The target was a bacterial phosphoglycolate phosphatase, an enzyme that removes the phosphate from 2-phosphoglycolate. Its site for the binder spanned helices, loops and a strand, mixing nonpolar and charged side chains.

Target sequence: MSFQLISQPKTIFWDFDGVIKDSIEVKTQAFVKLFASSGTEVAKRVCEHHLANGGMSRFDKLPIYLQWAGEDPSPPRVSECCGQFGQMVLQGVVDAPWVPGAETYLRVNPHQQMFVLVSATPQDELEQILQALNLTGCFMGIFGAPIRKQDAIRMMITEHGLDASACLMIGDARADLEAAEANQIQFMLRRHETNAKVFAGYTGPSVKEFTAL

Starting design, a helical minibinder of 65 residues: MSKKEERQDFIDSFEKYLVMMIEKKYYSGKYSDKISFEEFYKLKLEEYKKKHPKEYKLYEKAKKQ

This is the structural model for those sequences.
């Protein structure tokens, strides 16, 4: 049943992390690795803070973590650290497993659909990731931070005169569901272990993978 | 959150992204000895507008409301 839902829309809005690549823990691993040489106490503290502060950007987190490591968080040092973090995220996403079937679906496009990427990843990093994976050409639009997912969806619907009833958002987080609801488009949940509790009450369309599509 | 508060949050987030992205390029490319940040920002902002004109227009519309 969910397989038929994915094939019928004319347009699919894709989240990236946890939907295309199984890359959810990449940021956590990058923060821990950046501060591993500062000692296990610092690295543990960084990990705990990162997990407790999911809404806080790397640019707010890294000055704090640098101070905990005994460093001066000057603008050049923070920018260097942000660059190192960004390269770890890029490499981590490239090395992460594909969500099964996602690569083939995107590259083959068996139902001749419009694909649009919407992600919380900063725009420049998202573009680098897609170039490294040779996925840039699969998407009619590519939207990262600071563009909100609901605004990216609205922009594409308006620009291309899309019928909202022929659009689908595929995501793995509440923010994805909310972006779909704000635009009155269908939502499909990609289920995995990390989001099972958050979506325990969700009864709408879902898949664990894309292999039977 | 009100529509006015959401619009202001988007504006603030957009401006923060521009500063942070451009600042990262400024220091990683070692421009701090060659050009002021203010002049570098102006150049990179024009590049952003050319590459992402629809996104920049969305931001401009939010500021004018």
């Amino acid at each position: 049943m969910s397989f038929q839902l994915i094939s019928q829309p004319k347009t699919i809005f894709w989240d990236f992390d946890g939907v295309i690549k199984d890359s959810i823990e990449v940021k956590t691993q990058a923060f821990v690795k950046l501060f591993a040489s500062s000692g296990t106490e610092v690295a543990k503290r960084v990990c705990e803070h990162h997990l407790a502060n999911g809404g806080m950007s790397r640019f707010d987190k890294l000055p704090i973590y640098l101070q905990w490591a005994g460093e001066d968080p000057s603008p050049p040092r923070v920018s260097e650290c942000c660059g190192q973090f960004g390269q770890m995220v890029l490499q981590g996403v490239v090395d992460a497993p594909w969500v099964p079937g996602a690569e083939t679906y995107l590259r083959v496009n068996p139902h001749q659909q419009m694909f649009v990427l919407v992600s919380a990843t900063p725009q420049d990093e998202l573009e680098q990731i897609l170039q490294a994976l040779n996925l840039t050409g699969c998407f009619m639009g590519i939207f990262g931070a600071p563009i909100r997912k609901q605004d990216a969806i609205r922009m594409m619907i308006t620009e291309h005169g899309l019928d909202a009833s022929a659009c689908l958002m595929i995501g793995d987080a509440r923010a994805d569901l909310e972006a779909a609801e704000a635009n009155q488009i269908q939502f499909m949940l990609r289920r995995h272990e990390t989001n099972a509790k958050v979506f325990a009450g969700y009864t709408g369309p879902s898949v664990k993978e894309f292999t039977a599509l | 959150m009100s529509k006015k508060e959401e619009r202001q949050d988007f504006i603030d987030s957009f401006e923060k992204y521009l500063v942070m992205m451009i600042e990262k390029k400024y220091y990683s490319g070692k421009y701090s000895d060659k050009i002021s940040f203010e002049e570098f920002y102006k150049l990179k902002l024009e590049e952003y507008k050319k590459k992402h004109p629809k996104e920049y227009k969305l931001y401009e519309k939010a500021k004018k409301q």

All structures and binding effects here were computed and would need confirming by experiment. Each variant was made from, and compared with, the best design so far, called the incumbent.

## Variant 1: Y17→L

Y17, in the binder's first helix, lay against target P122 and P146 and hydrogen-bonded to the backbone of D124. The substitution was a probable improvement, and a large one. Leucine kept P146 and reached target F59, while the backbone of binder E23 and K24 gained hydrogen bonds to target S79. The smaller side chain may have let the helix settle differently. This variant became the incumbent.

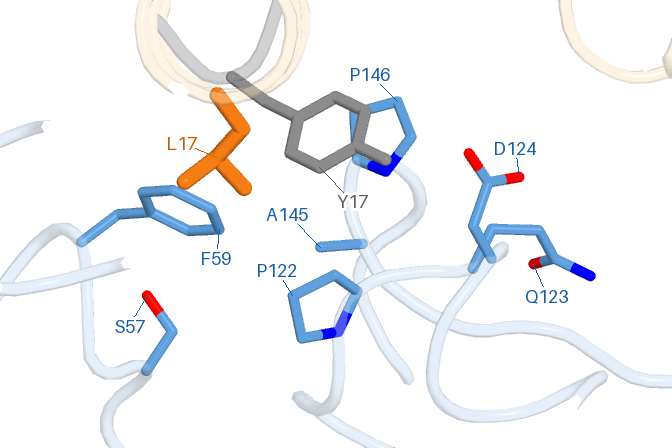
Y17→L near target F59, P122, D124 and P146, with the old side chain gray, the new one orange and target residues blue. Dashes in these pictures mark polar contacts in a single prediction; the text follows the consensus of the predictions, so the two can differ.

## Variant 2: E55→L

E55, in the binder's third helix, rested on target F143, I147 and M155. With leucine, predicted binding went down sharply. L55 retained only F143, suggesting a poor fit that new bonds from binder D9 and S13 to target R148 could not offset.

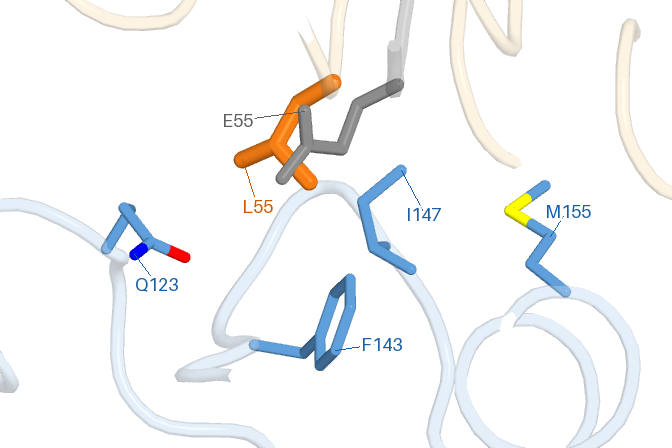
E55→L beside target F143, I147 and M155.

## Variant 3: L17→I

Binder L17 touched target F59 and P146. The computed verdict on isoleucine was reduced binding. Its partners were the same, so the contacts did not explain the loss; branching nearer the backbone may have suited this helical position less well.

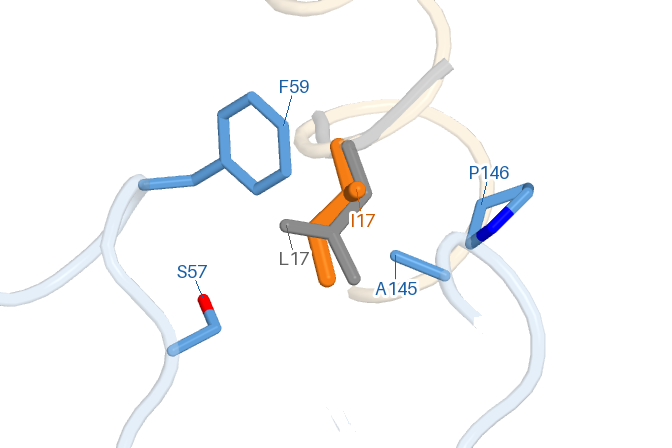
L17→I beside target F59 and P146.

## Variant 4: F14→K

F14, in the binder's first helix, covered target P146 and I147. Modelled binding strength for the lysine variant seemed far lower than for the incumbent. The binder could no longer be placed reliably on the target, probably because a charged group had replaced a ring on a nonpolar surface.

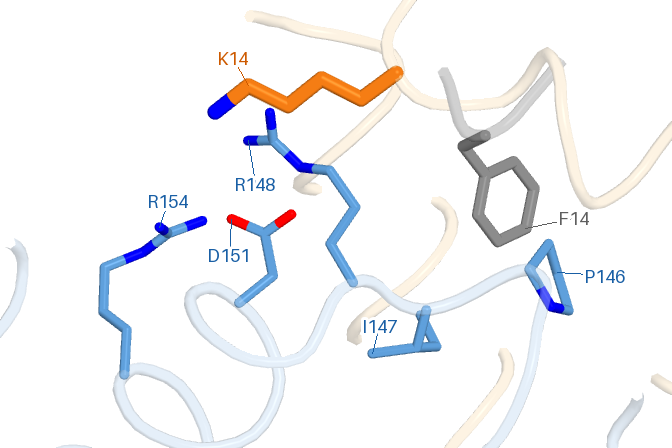
F14→K, overlaid on the earlier design's pose, near target P146, I147 and R148.

## Variant 5: L58→Y

L58, in the binder's third helix, leaned on target M155. Tyrosine at this position was predicted to favor binding. It also lay against M155, perhaps covering it more broadly, and binder D9 gained a salt bridge to target R148. The substitution was carried forward.

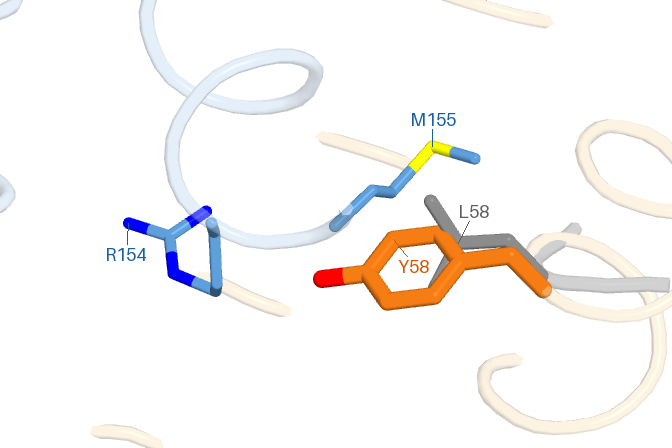
L58→Y beside target R154 and M155.

## Variant 6: K54→E

K54, in the binder's third helix, formed a salt bridge with target E159. Reversing its charge was expected to leave binding about as it was. E54 hydrogen-bonded to target H160, while binder Y58 and K61 engaged E159, apparently compensating. The incumbent kept K54.

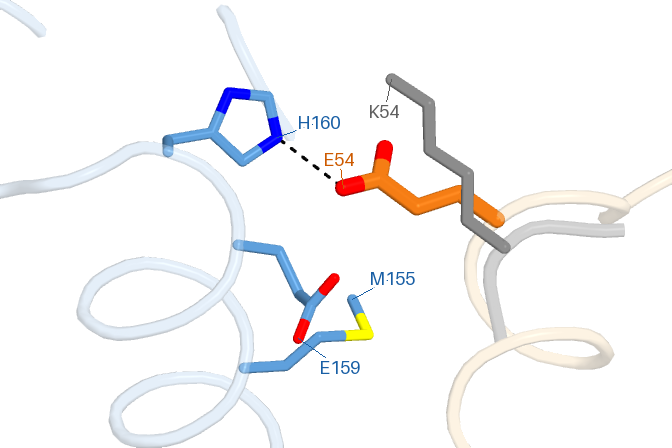
K54→E near target M155, E159 and H160.

## Variant 7: E55→V

Binder E55 still sat on target F143, I147 and M155. Valine there was a probable improvement in binding. Unlike leucine, it preserved all those contacts, and it likely fitted the nonpolar patch without the cost of burying a charge. Binder K51 gained a salt bridge to target E127, and binder K54 moved from target E159 to M155 and H160. V55 joined L17 and Y58 in the incumbent.

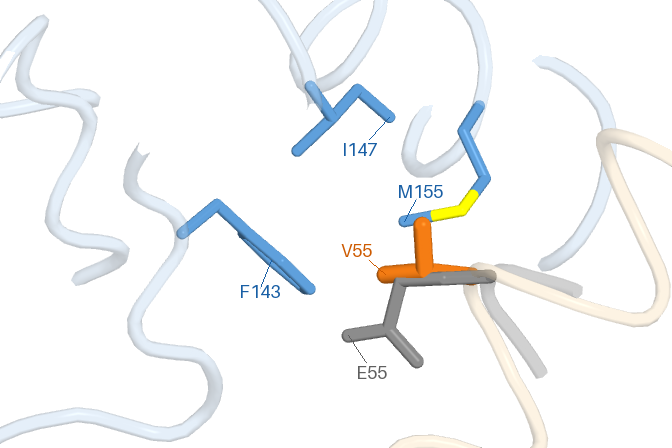
E55→V beside target F143, I147 and M155.

## Variant 8: K54→E alongside V55

Binder K54 now touched target M155 and hydrogen-bonded to H160. With glutamate, computed binding essentially stayed put. E54 maintained both interactions, and binder E6 met target R154, so the sign of the charge seemed unimportant. The substitution was not retained.

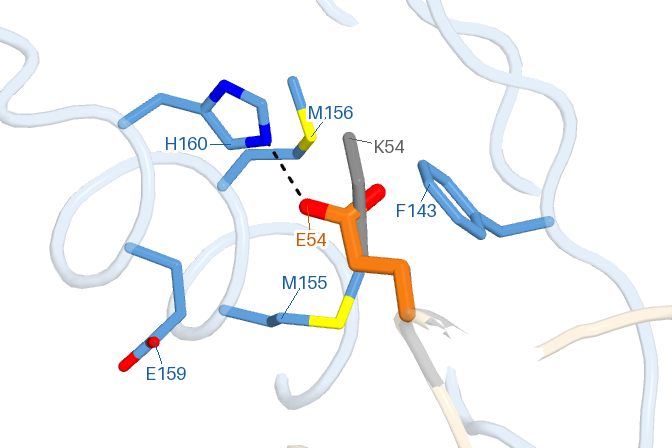
K54→E among target M155, M156, E159 and H160.

## Variant 9: L17→Y

Binder L17, against target F59 and P146, was returned to tyrosine. The predicted verdict was roughly unchanged binding. Tyrosine now held both of leucine's partners, reached target R148 and hydrogen-bonded to D60, an arrangement unlike its original one. Leucine's earlier advantage thus appeared to depend on the rest of the interface. L17 remained.

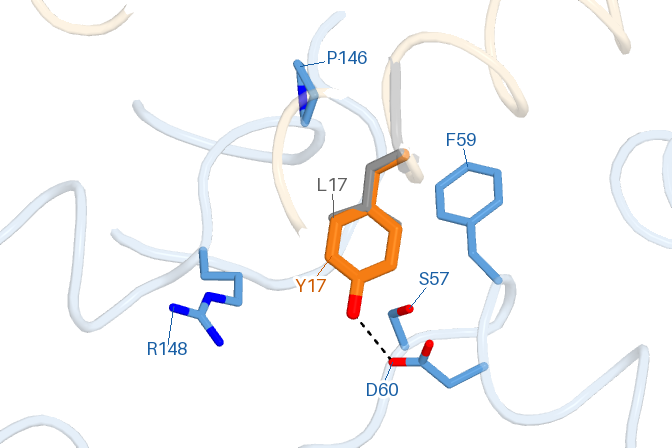
L17→Y near target F59, D60, P146 and R148.

## Variant 10: K16→R

K16, in the binder's first helix, made a salt bridge to target D60. Modelled binding with arginine seemed level with the incumbent. The bridge persisted, as suited another positive side chain, and lysine was kept.

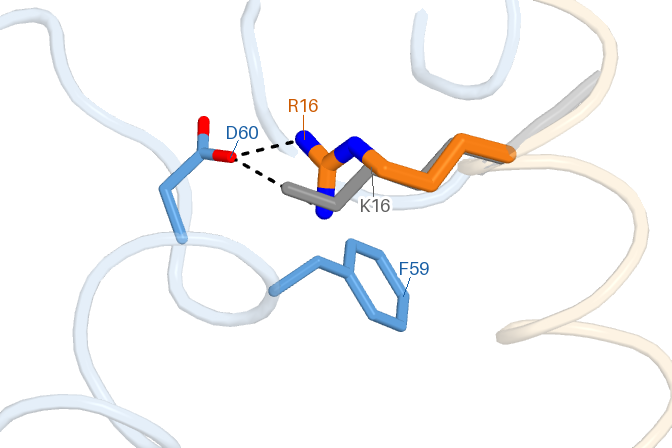
K16→R beside target F59 and D60.

## Variant 11: K24→H

K24, in the binder's first helix, touched target S79 and bonded to it through the backbone. Histidine had a neutral influence on predicted binding. It added hydrogen bonds to S79 and contact with target C82, but binder E23 lost its bond to S79, possibly cancelling the gain. The incumbent stood.

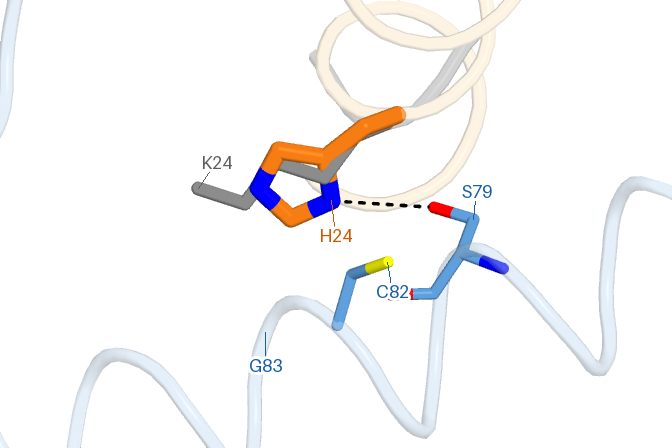
K24→H near target S79, C82 and G83.

## Variant 12: K16→N

Binder K16 was paired with target D60. The computed effect of asparagine was to leave binding much the same. N16 made no lasting target contact, implying that the salt bridge contributed little, as is common where water competes for charges. K16 stayed.

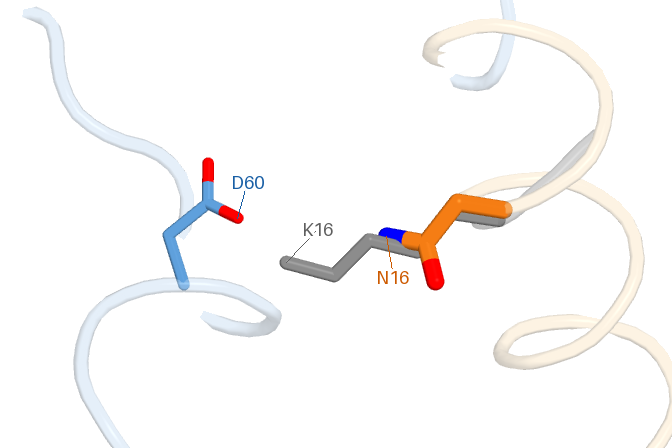
K16→N beside target D60.

## Variant 13: Y58→A

In the incumbent, binder Y58 lay across target M155 and E159. Alanine was a probable impairment. It touched only M155, and although binder K54 shifted from M155 to E159, binder F14 lost target I147 and binder D9 lost target R148. The ring may have steadied the wider interface.

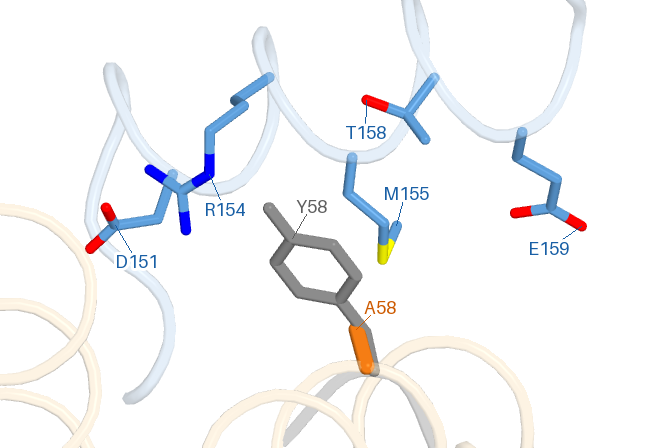
Y58→A near target R154, M155 and E159.

## Variant 14: S13→D

S13, in the binder's first helix, touched and hydrogen-bonded to target R148. With aspartate, predicted binding fell steeply. D13 formed a salt bridge to R148, but binder D9 lost its own. Acids a helical turn apart may have repelled each other and competed for the arginine.

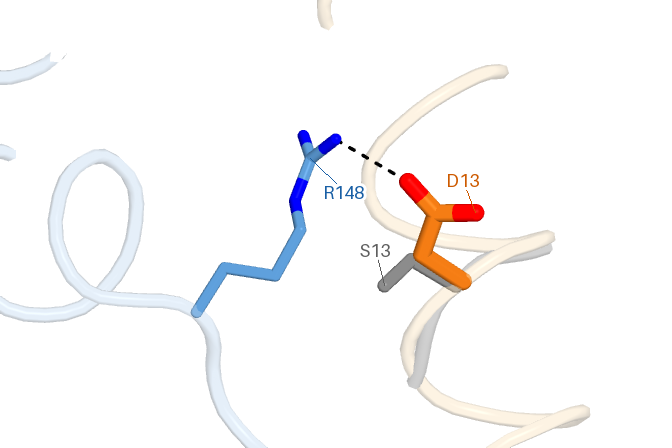
S13→D beside target R148.

## Variant 15: Y58→I

Binder Y58, on target M155 and E159, was changed to isoleucine. The modelled verdict was greatly reduced binding. I58 kept only M155, while binder F10, K24 and K54 lost their packing against target I147, S79 and M155, respectively. Since alanine had cost less, the branched shape probably mattered beyond the missing ring.

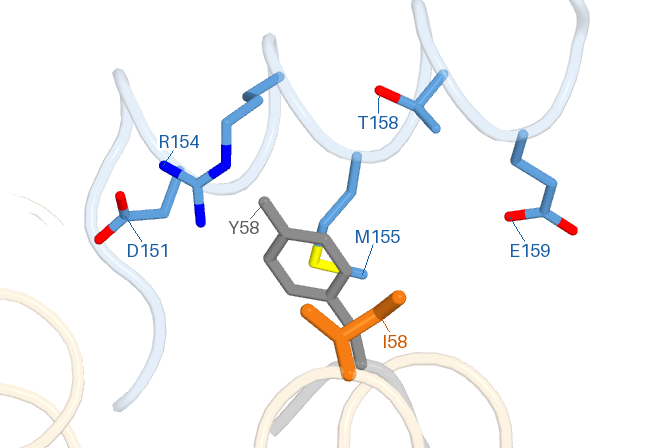
Y58→I near target M155, T158 and E159.

## Variant 16: K24→Y

Binder K24 met target S79 through packing and a backbone hydrogen bond. Expected binding strength with tyrosine seemed on a par with the incumbent. Y24 rested on target C82 and G83 and, like histidine, preserved the backbone bond, which may explain the position's tolerance. It was not adopted.

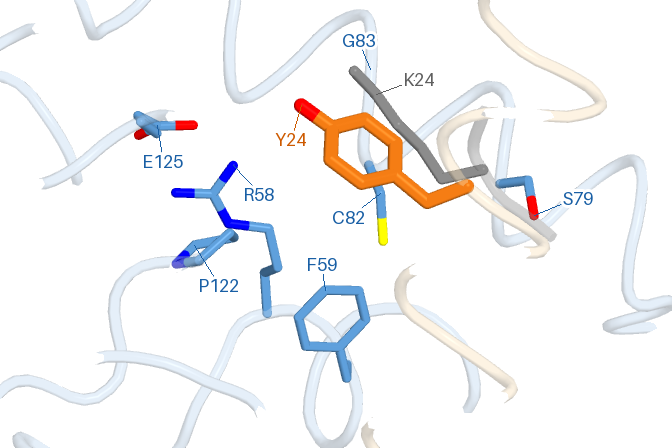
K24→Y near target F59, S79, C82 and G83.

## Variant 17: Y58→L

Binder Y58, spanning target M155 and E159, was returned to leucine. This was predicted to disfavor binding. L58 touched M155 alone, binder D9 and S13 lost their bonds to target R148, and binder F10 lost target I147. Tyrosine again appeared to support contacts made by the first helix.

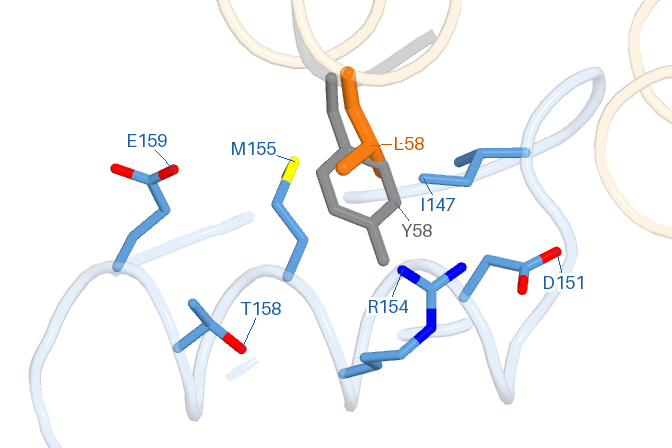
Y58→L near target I147, M155 and E159.

## What the predictions favored

The best design was Y17→L + E55→V + L58→Y, predicted to bind far better than the start, with a confidently modelled interface.

Final sequence: MSKKEERQDFIDSFEKLLVMMIEKKYYSGKYSDKISFEEFYKLKLEEYKKKHPKVYKYYEKAKKQ

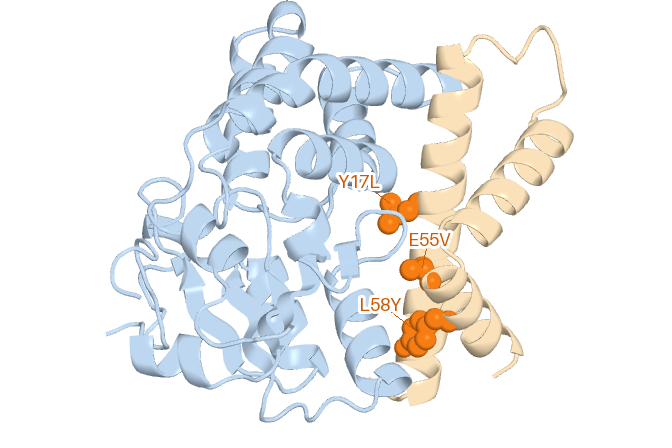
The whole final complex, with the target pale blue, the binder pale orange and the side chains of Y17→L + E55→V + L58→Y as orange spheres.

The predictions favored closely fitted cover of the target's nonpolar surfaces. In the binder's first helix, that meant phenylalanine at 14 over target P146 and I147, and leucine at 17 against F59 and P146, although tyrosine served about equally once V55 and Y58 were present. In the third helix, it meant a compact valine at 55 on target F143, I147 and M155, and a broad tyrosine at 58 across M155 and E159. Target R148 was best met by a small, neutral serine at binder position 13, beside D9.

Binder positions 16, 24 and 54 tolerated the substitutions tried, with no predicted gain from extra contacts. The choices to avoid, by these predictions, were lysine at 14, aspartate at 13, isoleucine at 17, leucine at 55, and small or aliphatic side chains at 58.